# Mutating a minibinder against the Smurf1 C2 domain

The target is the C2 domain of the E3 ubiquitin-protein ligase Smurf1 from Drosophila melanogaster.

Target sequence: MNKLDYPRRNGTHKVRITILCARNLARKDLFRLPDPFAKVQVDGTGQVYSTEISKSSLDPKWNAHYDLFLGIGDAITITVWNQRKIHKGSGFLGCVRIPAFNIQSLKGAGFQRLDL

Starting binder sequence: MYVYVERESRRRRGDGKVEYVLKVYLAKSPTEEPVLVKRLRVVVPEDEDGRVYFIAIEDEDGRPYLLVFIAGRVKVIDLSPQ

Predicted complex (target, then binder):
């Protein structure tokens, strides 16, 4: 019996991702700030991670590191949730997506060095 | 490589843009003292909800990049030391 049933693909590479922080999350409750955490996934591959919860914050700092295994055409989805409201179906706070992640595309994306 | 970002300041400019000043630190392991490697000024349009996400990612050669997501757009910043 196979121990786990998840996709394995040739040509994947290990990529270190850090879910640093978010700013200015929506305040939807007049009396309580959300308890945000982030989920990180490689779409369609079973790679899913969750950060710790940042209690009572619109500007969570997670600094969470994960190793992802990415192939050509894989996408990374990061969603942010209010732990306090997930069971009610109203916990979603936001989403970002890195579609068809390609390290060579990052190298060609027009890098900036900003001096302060 | 582990990336840490500290927001030094955030300022609304009055022209519909927000200016962030960020300190970026790197460590070779999660137990080592991080070292300041860059101080960045990022000016982005403030979108309707104002949400900003900061994500670090390493390419296959181990080079680190900072991705700043705002207004449905991404800015890519090379974090390699010079």
């Amino acid at each position: 019996m196979n121990k786990l049933d998840y996709p394995r693909r040739n040509g994947t590479h290990k990529v270190r991702i850090t879910i640093l922080c978010a700013r200015n999350l929506a305040r939807k409750d007049l009396f309580r700030l959300p308890d945000p955490f982030a989920k990180v996934q490689v779409d369609g591959t079973g790679q899913v991670y969750s950060t710790e919860i940042s209690k009572s914050s619109l500007d969570p700092k997670w600094n969470a590191h994960y190793d992802l295994f990415l192939g050509i055409g894989d996408a990374i989805t990061i969603t942010v949730w209010n732990q306090r409201k997930i069971h009610k179906g109203s916990g979603f706070l936001g989403c970002v997506r890195i579609p068809a992640f390609n390290i060579q595309s990052l190298k060609g994306a027009g890098f900036q060095r900003l001096d302060l | 490589m582990y990336v840490y970002v500290e927001r030094e300041s955030r300022r609304r400019r009055g022209d519909g843009k927000v200016e962030y000043v960020l300190k970026v630190y790197l460590a070779k392991s999660p137990t080592e003292e991080p070292v300041l490697v860059k101080r960045l000024r990022v000016v982005v349009p403030e979108d309707e909800d104002g949400r900003v996400y900061f994500i670090a990612i390493e390419d296959e050669d181990g080079r680190p990049y900072l991705l700043v997501f705002i207004a449905g757009r991404v800015k890519v910043i090379d974090l390699s030391p010079q």

All structures and binding effects described here come from computation, not from measurement.

## Round 1: R51E

Arg51, in a binder loop, rests against target Leu25 and hydrogen-bonds to the backbone of target Leu93. Relative to the starting design, R51E is predicted to make a better binder.

Glu51 keeps the Leu25 contact and bonds to the backbone of target Ala26 instead. Elsewhere, binder Arg63 no longer sits near the like charge of target Lys107. The new bond and the eased repulsion may both help, and R51E is carried forward.

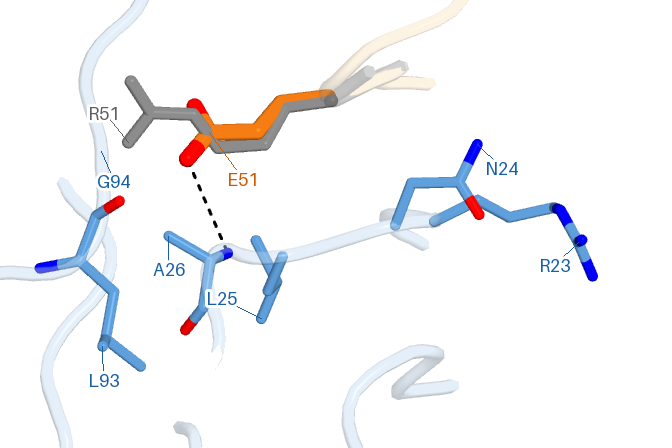
R51E, with the old side chain in gray, the new one in orange, and target Arg23 to Ala26, Leu93 and Gly94 in blue. Dashes in these pictures mark polar contacts in a single prediction; the description keeps to bonds found in a majority of the models.

## Round 2: E58D

Glu58, on the binder's fourth strand, pairs backbone to backbone with target Arg16 and also packs against it. Once E58D is made, the modelled interaction stays about as strong as in the best design so far.

The shorter aspartate keeps the backbone bond but gives up the packing, which suggests that this packing adds little. Glu58 stays.

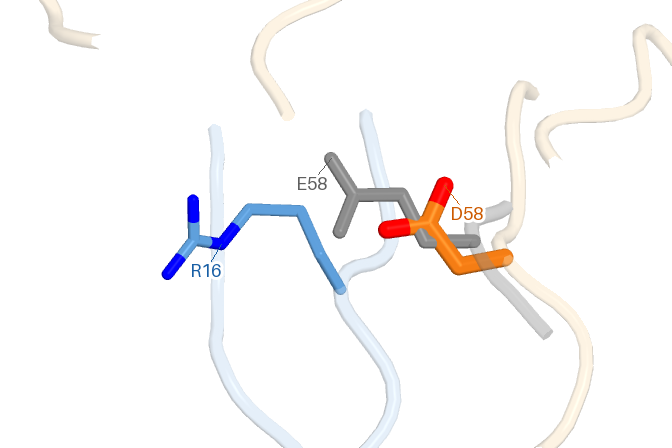
E58D beside target Arg16.

## Round 3: V44I and E48P

Both positions lie in binder loops: Val44 touches target Phe111, while Glu48 has no lasting contact with the target. Introducing V44I and E48P is predicted to raise binding greatly.

Ile44 has no steady partner, but Pro48 lies against target Asn24 and makes a backbone hydrogen bond to it. Binder Tyr53 and Glu58 gain bonds to the backbones of target Cys95 and Arg16, respectively. Proline may stiffen the loop in a useful shape, although neither mutation can be credited alone. Both are carried forward.

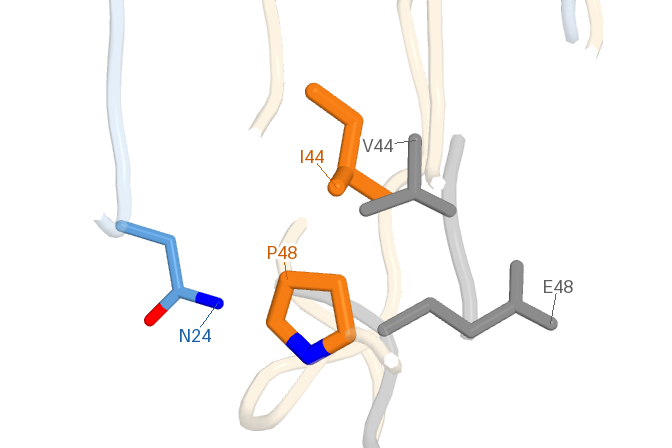
V44I and E48P with target Asn24, the old binder laid onto the new pose.

## Round 4: V52A

Val52, on the binder's fourth strand, shares a backbone hydrogen bond with target Arg23. Under V52A, predicted affinity goes down sharply.

Alanine keeps that bond, while binder Pro48 leaves target Asn24 and binder Tyr53 loses its bond to target Cys95. Valine's branched side chain favors a strand more than alanine's methyl does, so it may help by holding the backbone in shape. Val52 stays.

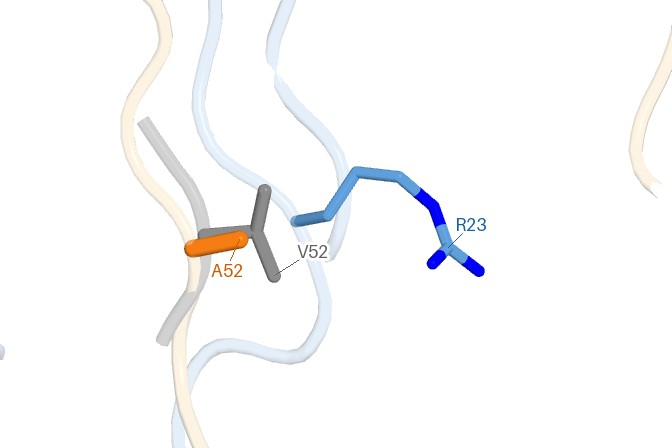
V52A beside target Arg23.

## Round 5: R41N

Arg41, on the binder's third strand, lies against target Asp115. Relative to the best design so far, R41N makes a poorer binder in the prediction.

Asn41 has no stable target contact. Other contacts rearrange too: binder Pro45 meets target Phe111, and binder Pro48 parts from target Asn24. A long, positive side chain probably suits the acidic Asp115 better than a short, neutral one. Arg41 is retained.

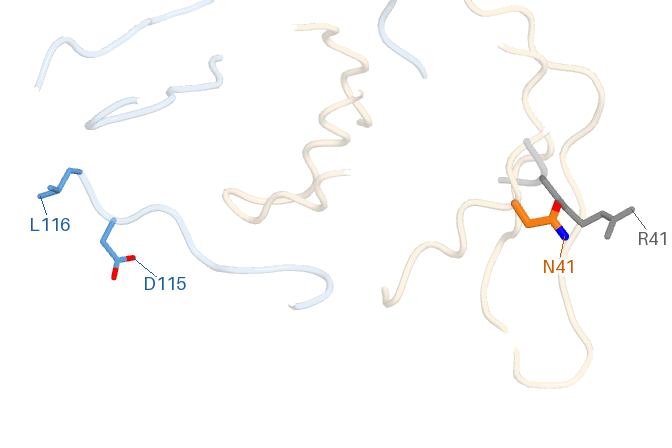
R41N with target Asp115 and Leu116.

## Round 6: Y53L and I55S

On the binder's fourth strand, Tyr53 touches target Ala22, Val80 and Val96 and bonds to the backbone of Cys95. Binder Ile55 sits among target Ile17, Ile19 and Ile78. Once Y53L and I55S are made, the computed interaction is severely undermined.

Leu53 reaches target Ala22, Ile78 and Val96, but loses Val80 and the hydrogen bond. Ser55 trades its hydrophobic packing for a bond to the backbone of target Thr18. Together they probably leave a nonpolar surface poorly covered, and neither is kept.

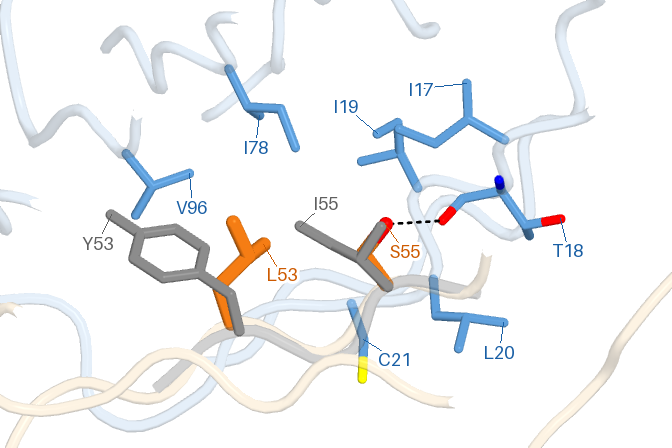
Y53L and I55S with target Ile17 to Cys21, Ile78 and Val96.

## Round 7: L66W

Leu66, on the binder's fifth strand, only grazes target Leu20. Introducing L66W is expected to lower binding drastically.

The variant cannot be placed reliably on the target, so there are no new contacts to interpret. One possibility is that tryptophan's large ring system crowds the interface or the binder's own fold. Leu66 stays.

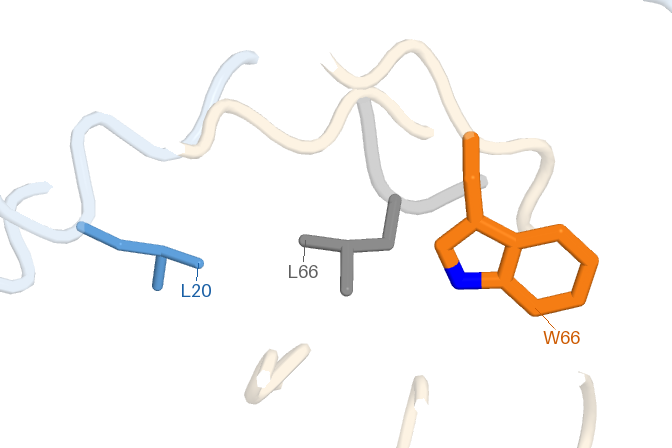
L66W near target Leu20.

## Round 8: Y53L

Binder Tyr53, with its contacts to target Ala22, Val80, Cys95 and Val96, now changes alone. Under Y53L, modelled affinity falls steeply.

Leu53 touches target Ala22, Val96 and Phe111, again without Val80 or the Cys95 bond. A new salt bridge from binder Glu51 to target Arg113 does not make up the difference. Y53L is thus enough for a large loss, probably because leucine lacks tyrosine's reach and flat ring. The separate cost of I55S is unknown, and Tyr53 stays.

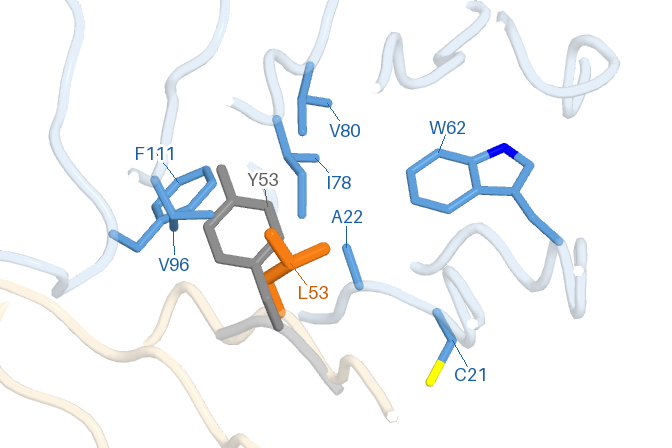
Y53L among target Cys21, Ala22, Trp62, Ile78, Val80, Val96 and Phe111.

## Round 9: K75Y

Lys75, on the binder's sixth strand, leans on target Leu114. Relative to the best design so far, K75Y is predicted to make a much poorer binder.

Tyr75 lies against target Arg113 instead. Binder Asp61 gains a salt bridge to target Lys107, while binder Tyr53 and Glu58 each lose a bond to the target backbone. A rigid ring may fit here less easily than flexible lysine, though the contacts give no clear cause. Lys75 is retained.

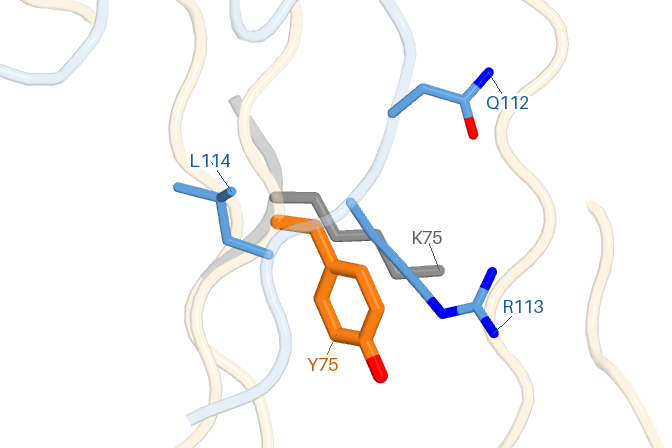
K75Y with target Gln112, Arg113 and Leu114.

## Round 10: I57M

Ile57, on the binder's fourth strand, contacts target Val15, Ile17 and Phe101. Once I57M is made, the predicted interaction is essentially preserved.

Met57 keeps target Val15 and exchanges the other partners for target Ile76 and Ile98. This hydrophobic patch seems to accept either a branched or a flexible nonpolar side chain. With no clear gain, Ile57 stays.

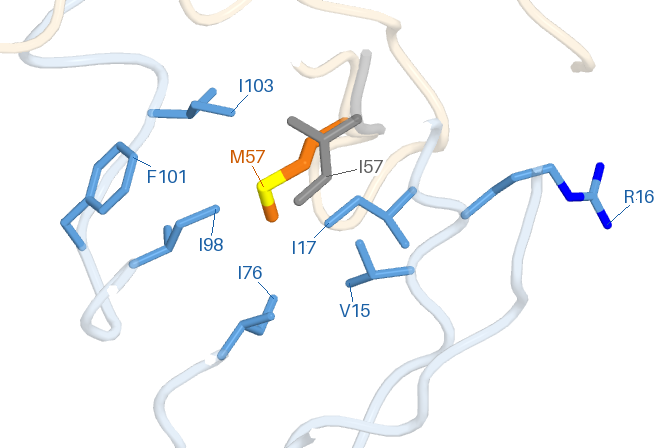
I57M among target Val15, Ile17, Ile76, Ile98 and Phe101.

## Round 11: E51S and A56P

Binder Glu51 touches target Leu25 from its loop, and Ala56, on the binder's fourth strand, pairs with the backbone of target Thr18. Introducing E51S and A56P lowers computed binding by a wide margin.

No dependable bound arrangement emerges. Proline lacks the backbone amide hydrogen used in strand pairing, which makes it a plausible cause, but this round cannot separate the mutations. Both are dropped.

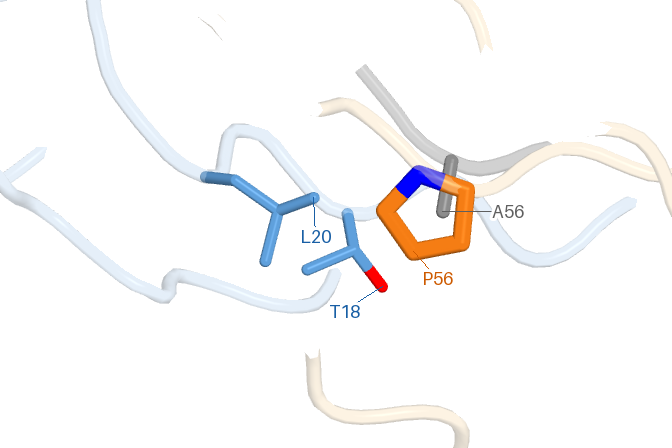
A56P with target Thr18 and Leu20, the variant laid onto the earlier design's pose.

## Round 12: M1R and E51L

Met1, at the binder's amino terminus, just brushes target Arg16, while binder Glu51 rests on target Leu25. Under M1R and E51L, predicted affinity drops a long way.

Arg1 remains only marginally in touch with Arg16, and Leu51 spreads across target Leu25, Val80, Leu93 and Gly94. Binder Tyr53 loses target Ala22. Leucine may disturb the tyrosine's seat, or Arg1 may be repelled by target Arg16. Either way, extra hydrophobic contact does not guarantee a gain, and neither mutation is kept.

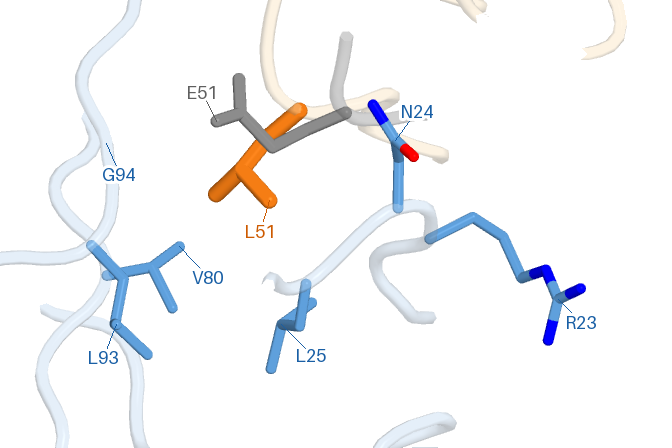
E51L with target Arg23 to Leu25, Val80, Leu93 and Gly94.

## Round 13: Y53I

Binder Tyr53 spans target Ala22, Val80 and Val96 and bonds to the backbone of target Cys95. Relative to the best design so far, Y53I is modelled as a poorer binder.

Of those partners, Ile53 keeps only Val96, and binder Glu51 slips off target Leu25. As with leucine, being hydrophobic seems insufficient without the ring's size and shape. Tyr53 stays.

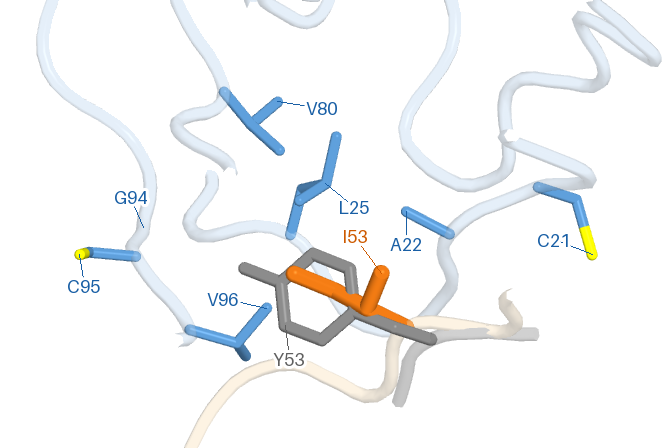
Y53I among target Ala22, Leu25, Val80, Cys95 and Val96.

## Round 14: Y20F

Tyr20, on the binder's second strand, hydrogen-bonds to target Arg23. Once Y20F is made, the predicted interaction is weakened.

Phe20 still lies against the arginine but cannot form that bond. Since the two side chains differ only by a hydroxyl, this polar group is the likely source of tyrosine's advantage. Tyr20 is retained.

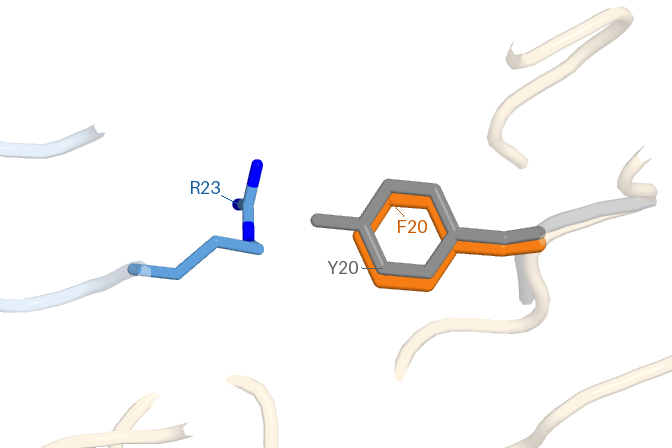
Y20F beside target Arg23.

## Round 15: V76I

Val76, on the binder's sixth strand, touches target Leu106 and Lys107. Introducing V76I is expected to leave binding roughly intact.

The binder shifts on the target, and Ile76 meets target Leu106 and Ala109. Binder Asp61 forms a salt bridge with target Lys107, and binder Tyr65 moves from target Ile103 to Leu106. The interface appears to absorb the extra carbon without net benefit, so Val76 stays.

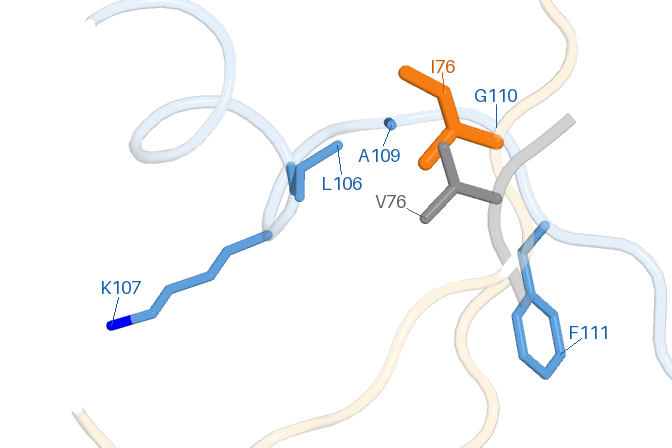
V76I with target Leu106, Lys107 and Ala109 to Phe111.

## Round 16: R7I

Arg7, on the binder's first strand, lies close to target Arg23, which is also positively charged. Under R7I, predicted affinity goes up.

Ile7 packs against Arg23, probably replacing repulsion with a useful nonpolar contact. Binder Pro45 meets target Phe111, binder Tyr53 reaches target Leu25, and binder Glu51 regains its bond to target Ala26. Binder Pro48 leaves target Asn24 and Tyr53 loses its bond to target Cys95, so neither link appears essential. R7I is carried forward.

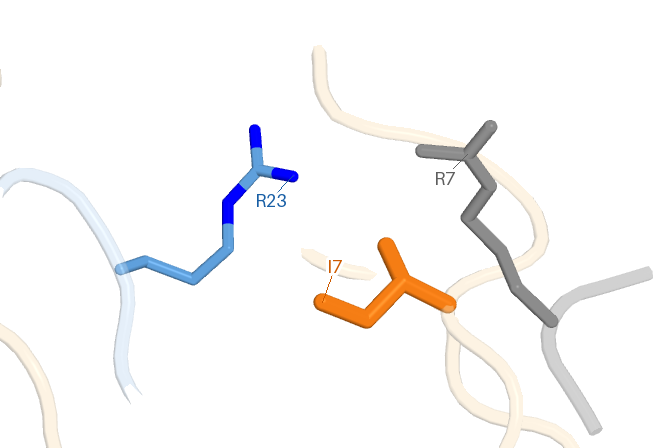
R7I beside target Arg23.

## Round 17: A56P

Binder Ala56, whose backbone pairs with target Thr18, now changes alone. Relative to the best design so far, A56P is predicted to make a far poorer binder.

Again there is no trustworthy placement on the target. Proline suffices for a large loss without E51S, most likely because it interrupts the backbone hydrogen bonds and distorts the strand. Ala56 stays.

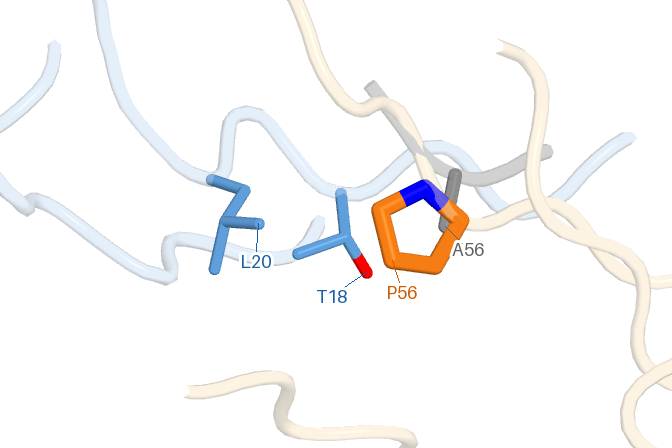
A56P with target Thr18 and Leu20.

## The resulting design

The best design overall carries R7I, V44I, E48P and R51E. It is predicted to bind far better than the start, and its interface is modelled with confidence.

Final binder sequence: MYVYVEIESRRRRGDGKVEYVLKVYLAKSPTEEPVLVKRLRVVIPEDPDGEVYFIAIEDEDGRPYLLVFIAGRVKVIDLSPQ

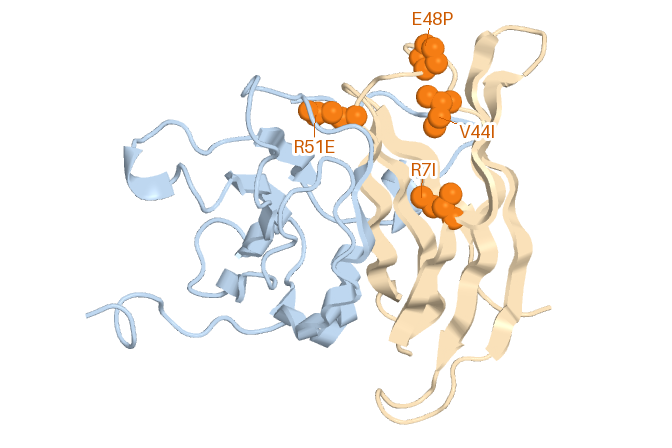
The whole final complex, with the target in pale blue, the binder in pale orange, and the side chains changed by R7I, V44I, E48P and R51E as orange spheres.

## What this target wants from a binder

The predictions favor a binder whose fourth strand pairs with the target backbone between Arg16 and Arg23, through binder Val52, Phe54, Ala56 and Glu58. Valine is much preferred to alanine at position 52, while position 58 accepts either acidic residue.

The intervening binder side chains cover a hydrophobic surface. Position 53 favors tyrosine over leucine or isoleucine, Ile55 sits among target isoleucines, and position 57 takes isoleucine or methionine. The binder's fifth and sixth strands add contacts around target Leu106 and Phe111 to Leu114, with lysine preferred to tyrosine at binder position 75 and valine or isoleucine accepted at 76.

Around target Arg23 to Ala26, the predictions favor a nonpolar isoleucine at binder position 7, tyrosine with its hydroxyl at 20, and glutamate over arginine at 51. Elsewhere in the binder, they favor Arg41 and the pair Ile44 and Pro48. They argue against positive charge at binder position 7, tryptophan's bulk at 66, a smaller aliphatic side chain at 53, and proline at 56 in the middle of the pairing strand.